Nanobody design against Stage III sporulation protein D

The target was Stage III sporulation protein D from Oscillospiraceae, possibly one domain of it.

Target sequence: MKERAVRLGEYIAEHGATVRSTARVFGISKSTVHKDISARLPAVQPALYEEVKAIIEKNKQERHIRGGMATKRKYAAQRQREQGR

Starting nanobody, numbered sequentially along the chain: QVQLVESGGGLVQAGGSLKVSCAASGRDFSKLTMAWFRQAPGKEREFVSGITFSGRTKYADSVKGRFTISRDNTKNTVSLQMDSLKPEDTAVYYCAASELAGFAGLREENMDYWGQGTQVTVSS

Modelled complex:
């Protein structure tokens, strides 16, 4: 059986998954996933770690951009309704 | 924006070998997930092989042991060495690239850029 850090990394790399959704699927905490990925995975499979790190960072950036865009769209729609009067 | 140009296709006898290459220009090649797909006449396009930016590889079952994918980040190229070719390998071979890391980036629906294709014909 593969080590848990490798199983977590493979899941993330295969699905483009978030740490949160991975934790839910594996039935463990987000902090456990982070610990396995940051501490153990680079030692056992460095190539996989680089991919997982890139995916996690991209997911963080997309979450930040998505949240900001949703807020801007909501606020812009409100302003248009008020100004149309 | 990334542009992909395939080369190296041609006619080869069954049992022979051929190398197809894909040159990438534009955005940072070293961060792209690269793949080869192929499409035979009357068939749907299918995954052949892929290589992540960190060098991990994946192969369709039909080509395992016969095809080898490689990348050269200094030349911005990905190559597919095809050995022990069969008539069933006859197809247009397409180079494709994704900005998504990992094997998730090898799915056809996640490809952001496509080449024009190069014809490979394997005669019996």
């Amino acid at each position: 059986m593969k080590e848990r850090a490798v199983r977590l990394g493979e899941y993330i790399a295969e699905h483009g998954a978030t740490v949160r959704s991975t934790a839910r699927v594996f039935g463990i905490s987000k902090s456990t996933v982070h610990k396995d990925i940051s501490a153990r995975l680079p030692a056992v499979q460095p190539a996989l770690y680089e991919e997982v790190k890139a995916i996690i960072e991209k997911n963080k950036q997309e979450r930040h951009i998505r949240g900001g865009m949703a807020t801007k769209r909501k606020y812009a729609a409100q302003r248009q309704r008020e100004q149309g009067r | 924006q990334v542009q992909l140009v395939e080369s190296g296709g041609g006619l080869v006898q069954a049992g022979g070998s051929l190398k197809v290459s894909c040159a990438a220009s534009g955005r940072d090649f070293s961060k792209l997930t690269m793949a080869w797909f192929r499409q035979a006449p009357g068939k749907e396009r299918e995954f052949v092989s892929g290589i992540t930016f960190s060098g991990r590889t994946k192969y369709a079952d039909s080509v395992k042991g016969r095809f080898t994918i490689s990348r050269d980040n200094t030349k911005n190229t990905v190559s597919l060495q095809m050995d022990s070719l069969k008539p069933e390998d006859t197809a247009v071979y397409y180079c494709a690239a994704s900005e998504l890391a990992g094997f998730a980036g090898l799915r056809e629906e996640n490809m952001d850029y496509w080449g024009q294709g190069t014809q490979v014909t394997v005669s019996s």

All structures and effects on binding described here were computed from models of the complex, and none was measured.

Step 1 was F103L in CDR3. The binder's F103 lay against target E14 and made a backbone-to-backbone hydrogen bond with target A13. The substitution was predicted to be very harmful, and the starting design remained the baseline. The variant could not be placed reliably on the target. Leucine can make the same backbone bond, so the aromatic ring may have been needed to hold the loop in position.

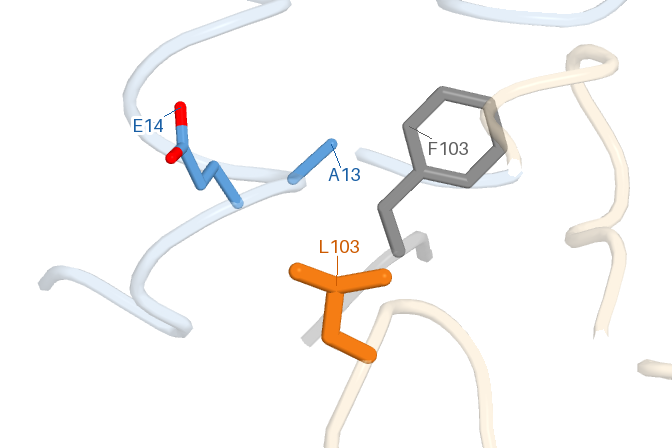
F103L beside target A13 and E14, with the old side chain in gray, the new one in orange and target residues in blue. The close-ups each come from a single predicted structure, whose polar contacts are dashed; only those that persist from model to model count as bonds in the text.

Step 2 combined T52L+G102R+F103P. In CDR2, T52 touched and hydrogen-bonded to target E51, while G102 grazed target A13, E51 and I55, and F103 met A13 and E14. The set was predicted to be severely harmful and was dropped. No dependable binding mode emerged. Leucine lacks a hydroxyl, arginine needs far more room than glycine, and proline has no backbone NH, so any of the three could have been responsible.

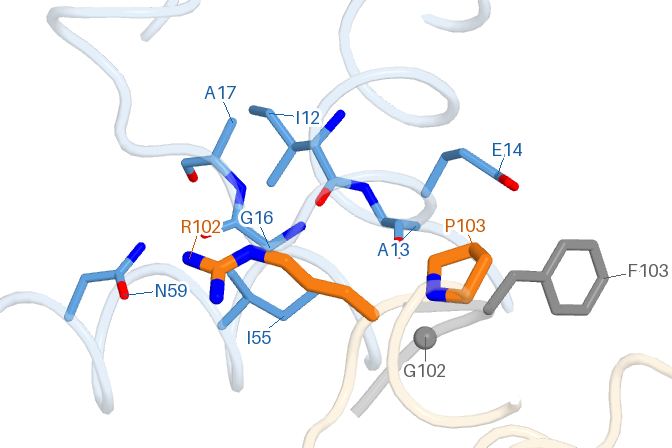
G102R and F103P overlaid on the earlier pose, near target A13, E14 and I55.

Step 3 tried T52N+S54H+R56N. All three original residues bonded to target E51, T52 and S54 by hydrogen bonds and R56 by a salt bridge. S54 also bonded to the backbone of target A47, and R56 touched L48. The trio was predicted to do great harm and was discarded. The complex became uncertain, probably because the new side chains, though polar, lacked the geometry and charge that suited the glutamate.

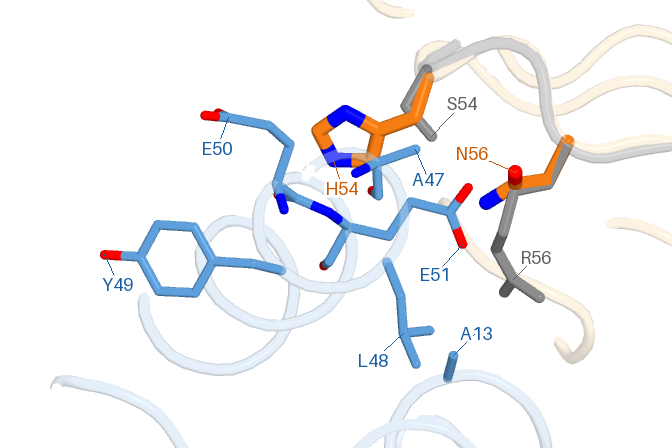
S54H and R56N overlaid on the earlier pose, near target A47, L48 and E51.

Step 4 was K58R, at a CDR2 lysine that formed a salt bridge with target E14. It was predicted to be helpful and entered the baseline. The binder's R58 kept the bridge, while R56 lost some contact with target E51. Arginine may engage a carboxylate better through its broad guanidinium group, although the contacts alone did not explain the gain.

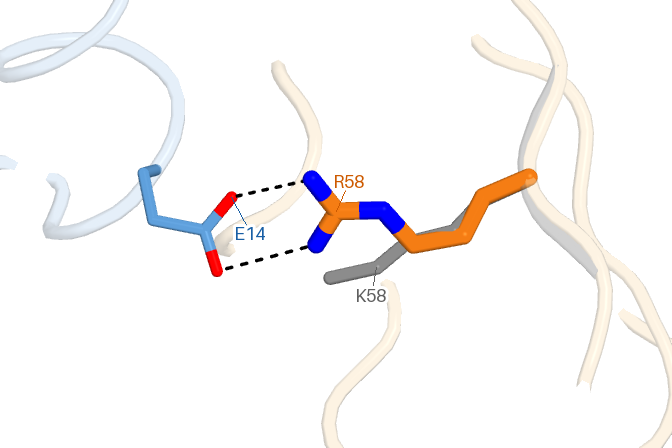
K58R beside target E14, with the old binder overlaid on the new pose.

Step 5 introduced A101F in CDR3, where the alanine touched target E51 and I55. This was predicted to be helpful and was carried forward with K58R. F101 rested on target A54, I55 and K58, and the binder's R56 picked up contacts with A47 and E51. The ring probably covered more of the helix's nonpolar surface, including the hydrocarbon part of the lysine.

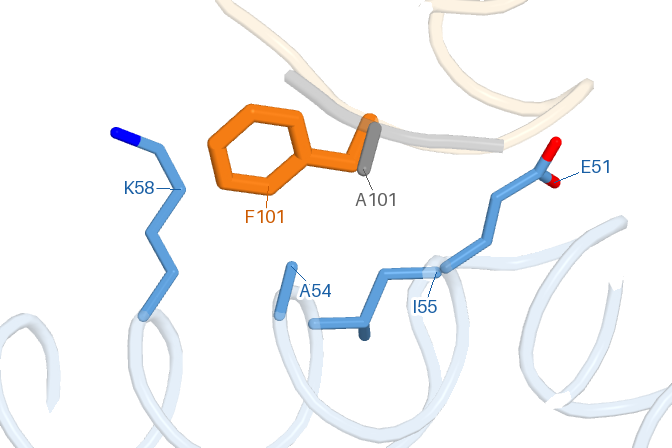
A101F among target E51, A54, I55 and K58.

Step 6 made F101Y+F103Q+A104P. F101 sat on target A54, I55 and K58. F103 and A104 both bonded to the backbone of target A13 and touched E14 and H15, respectively. The combination was predicted to be very harmful, so the baseline stood. Its position on the target was unresolved. Proline may have disrupted the backbone pairing, but the lost ring at 103 or the added hydroxyl at 101 could also have contributed.

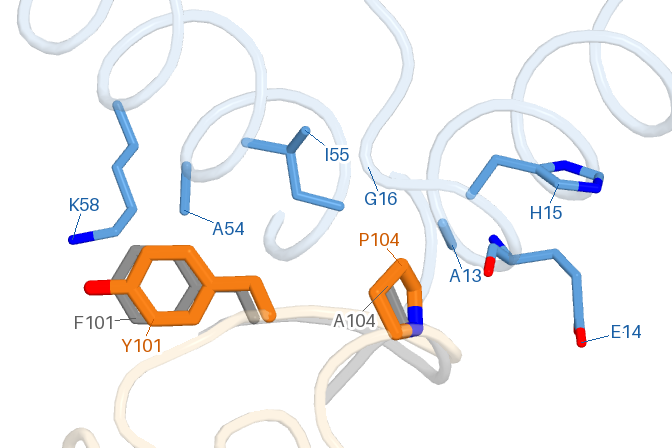
F101Y and A104P overlaid on the earlier pose, near target A13, H15, A54, I55 and K58.

Step 7 tested L100F, at a leucine that only brushed target K58. The substitution was predicted to be harmless but brought no clear gain, and it was not kept. F100 found no stable partner on the target, suggesting that the position was peripheral in this design.

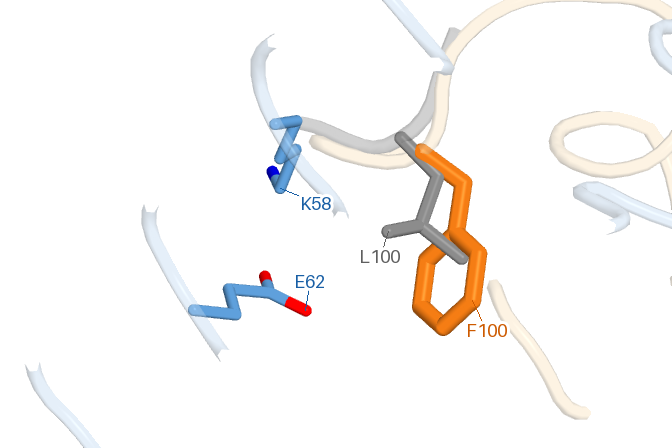
L100F near target K58 and E62.

Step 8 was F103Y, at the phenylalanine that touched target E14 and paired with the backbone of A13. It was predicted to be harmful, and F103 stayed. Tyrosine retained both interactions, so the contacts did not account for the decline. It did fare better than leucine had on the starting design, consistent with a preference for an aromatic ring without a polar tip.

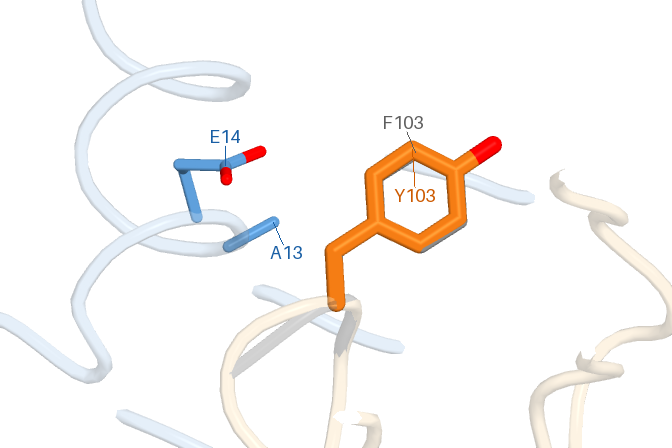
F103Y beside target A13 and E14.

Step 9 joined T52I+R56S+F101A. T52 and R56 bonded to target E51, R56 also touched A47 and L48, and F101 covered A54, I55 and K58. A large harmful effect was predicted, and none of the three was kept. The model gave no trustworthy arrangement of the two proteins. Removing two partners of E51 while undoing the gain at 101 plausibly left too little to anchor the nanobody.

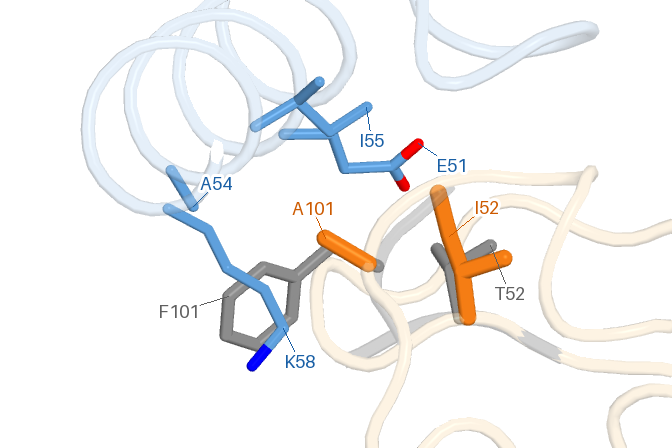
F101A and T52I overlaid on the earlier pose, near target E51, A54, I55 and K58.

Step 10 examined S54G alone. The serine touched target A47 and E51, hydrogen-bonding to the backbone of the first and also to the second. Glycine was predicted to be very harmful and was rejected. The variant had no well-defined placement, probably because the hydroxyl was gone and perhaps because the loop was more flexible.

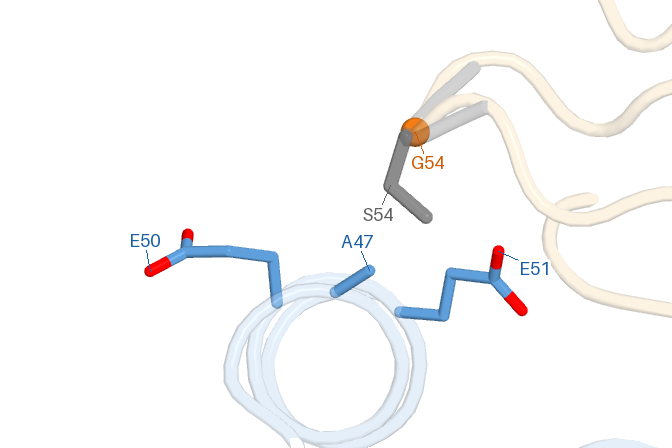
S54G overlaid on the earlier pose, near target A47, E50 and E51.

Step 11 isolated T52I, replacing the threonine that lay against target E51 and hydrogen-bonded to it. This too was predicted to be strongly harmful, leaving the baseline unchanged. A convincing complex was no longer found. Isoleucine is branched like threonine but larger and nonpolar, so it probably crowded the carboxylate without offering a bond. This substitution could by itself have accounted for step 9.

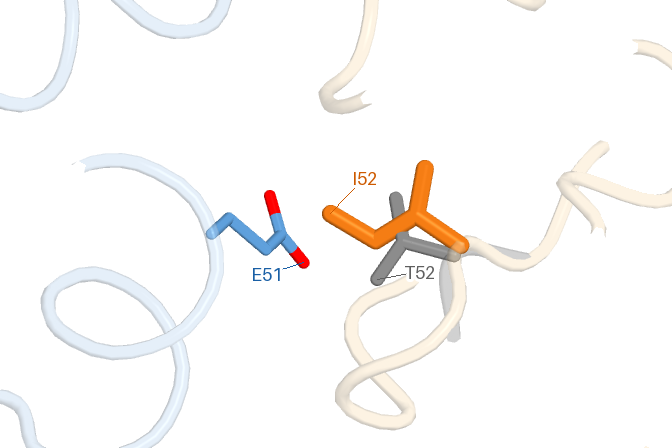
T52I overlaid on the earlier pose, beside target E51.

Step 12 placed S54D at the serine that bonded to target A47 and E51. The predicted effect was highly harmful, and serine was retained. The binding mode was again uncertain. Aspartate would put a negative charge near E51 and ordinarily cannot donate a side-chain hydrogen bond. Together with the glycine and histidine variants, this pointed to a need for a small donor.

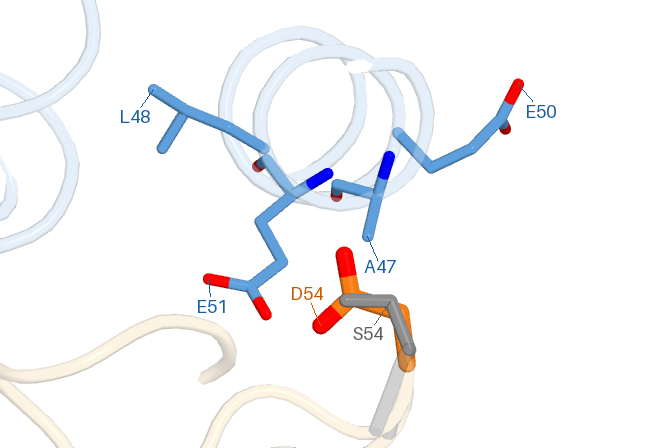
S54D overlaid on the earlier pose, near target A47, L48, E50 and E51.

Step 13 combined D28A+L100F+A104F. D28 in CDR1 had no steady contact with the target, L100 skimmed target K58, and A104 touched H15 and bonded to the backbone of A13. The set was predicted to be helpful, and all three joined the baseline. F104 kept the backbone bond and spread across target E14, H15 and G16, while F100 now reached target K58 and R73. The binder's R107 gained a hydrogen bond to the E14 backbone, F103 lost its side-chain contact with E14, and A28 stayed off the interface. Broader aromatic coverage was a likely reason, but credit could not be divided, and L100F alone had been neutral.

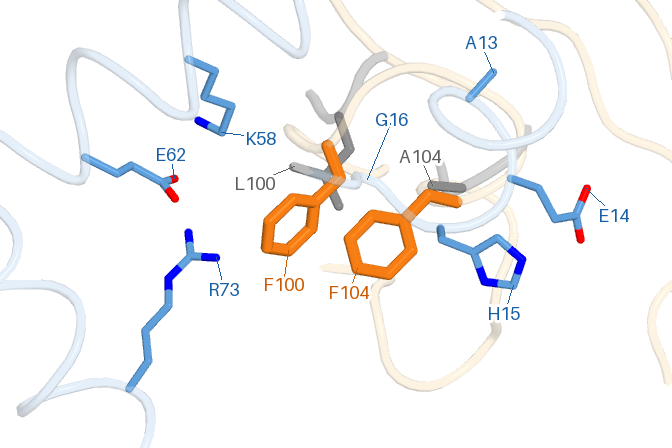
A104F and L100F near target A13, E14, H15, G16, K58 and R73.

Step 14 was F53Q, at a CDR2 ring that rested on target E50, E51 and A54. It was predicted to be very harmful and was not adopted. Q53 made no lasting contact with the target. A flexible amide apparently could not replace a flat ring lying over the alanine and the hydrocarbon stems of the glutamates.

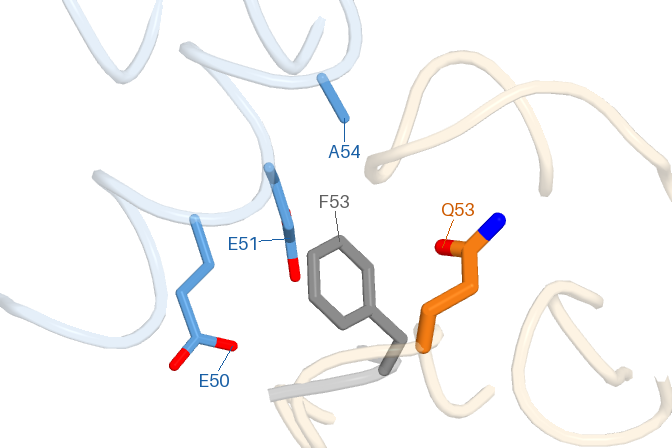
F53Q near target E50, E51 and A54.

Step 15 tried E99V+G102D+F104L. E99 lightly touched target K58, G102 grazed A13, E51 and I55, and F104 bonded to A13 and covered E14 through G16. Together they were predicted to be severely harmful, and the baseline held. The variant could not be positioned with confidence. Aspartate at 102 may have added bulk and negative charge too close to target E51, though the other substitutions could not be excluded.

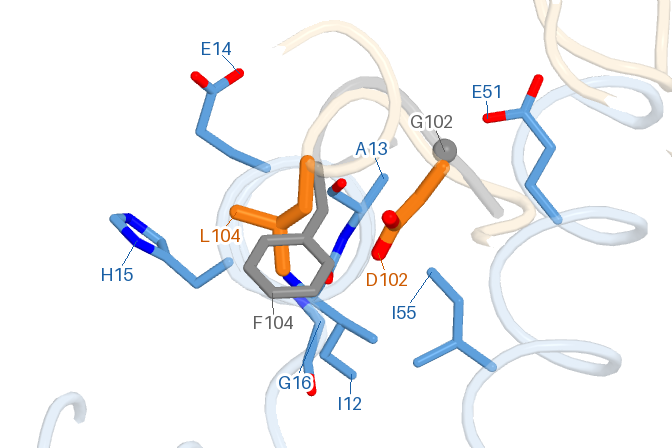
F104L and G102D overlaid on the earlier pose, near target A13, E14, H15, E51 and I55.

Step 16 was F104G, removing the ring that lay over target E14, H15 and G16. The substitution was predicted to be harmful, so F104 remained. G104 still bonded to the backbone of A13 but lost the ring's contacts. The binder's R107 also lost its hydrogen bonds to target E14 and H15, and R56 lost some contact with E51, while F100 gained contact with G16. The ring therefore seemed to supply surface of its own and to steady its neighbors.

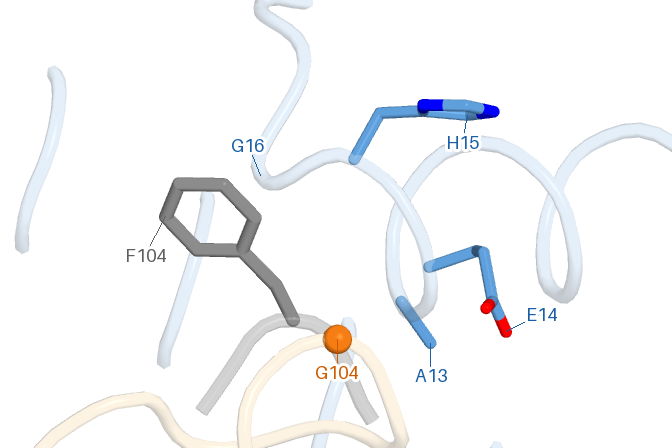
F104G beside target A13, E14, H15 and G16.

Step 17 tested F101E, at the ring on target A54, I55 and K58. Glutamate was predicted to be harmful and was not kept. It touched the same three residues and added a salt bridge with target K58, which also gained a hydrogen bond from the backbone of the binder's E99. These bonds apparently did not repay the cost of putting a charge on a largely nonpolar patch, in line with phenylalanine's earlier advantage over alanine.

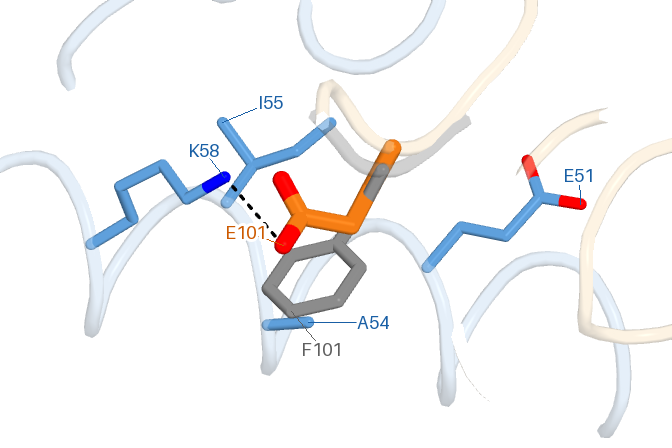
F101E among target E51, A54, I55 and K58.

The best design overall came from step 13 and carried D28A+K58R+L100F+A101F+A104F. It was predicted to bind far better than the starting nanobody, with a confidently modelled interface.

Final sequence: QVQLVESGGGLVQAGGSLKVSCAASGRAFSKLTMAWFRQAPGKEREFVSGITFSGRTRYADSVKGRFTISRDNTKNTVSLQMDSLKPEDTAVYYCAASEFFGFFGLREENMDYWGQGTQVTVSS

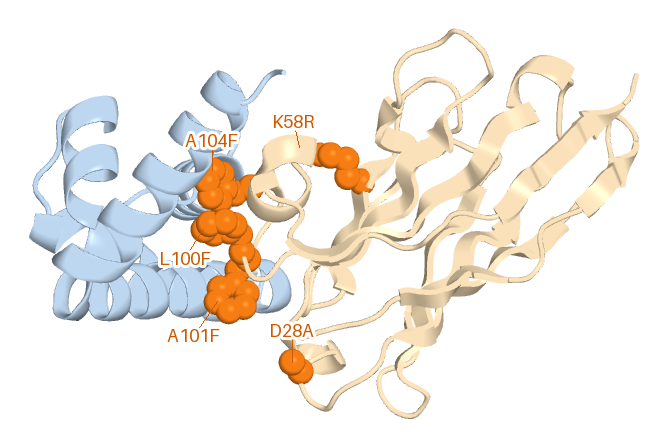
The final complex, with the target in pale blue, the binder in pale orange and side chains that differ from the start as orange spheres.

Overall, the predictions favored a binder that surrounded target E51 with small hydroxyl side chains at 52 and 54 and an arginine at 56, and that met target E14 with arginine at 58. They favored phenylalanine at 53 over target E50, E51 and A54, at 101 over A54, I55 and K58, and at 104 over E14 through G16. Binder positions 103 and 104 paired with the backbone of target A13, with phenylalanine preferred at 103 and R107 bonding to E14 and H15 nearby. Support for F100 was weaker, and A28 had no evident role. The predictions argued against removing the hydroxyls at 52 and 54, putting an acid at 54 or 101, and replacing the rings at 53, 101, 103 or 104 with smaller or more polar side chains. Larger residues at 102 and prolines at 103 or 104 also looked risky, though they were tested only in combinations.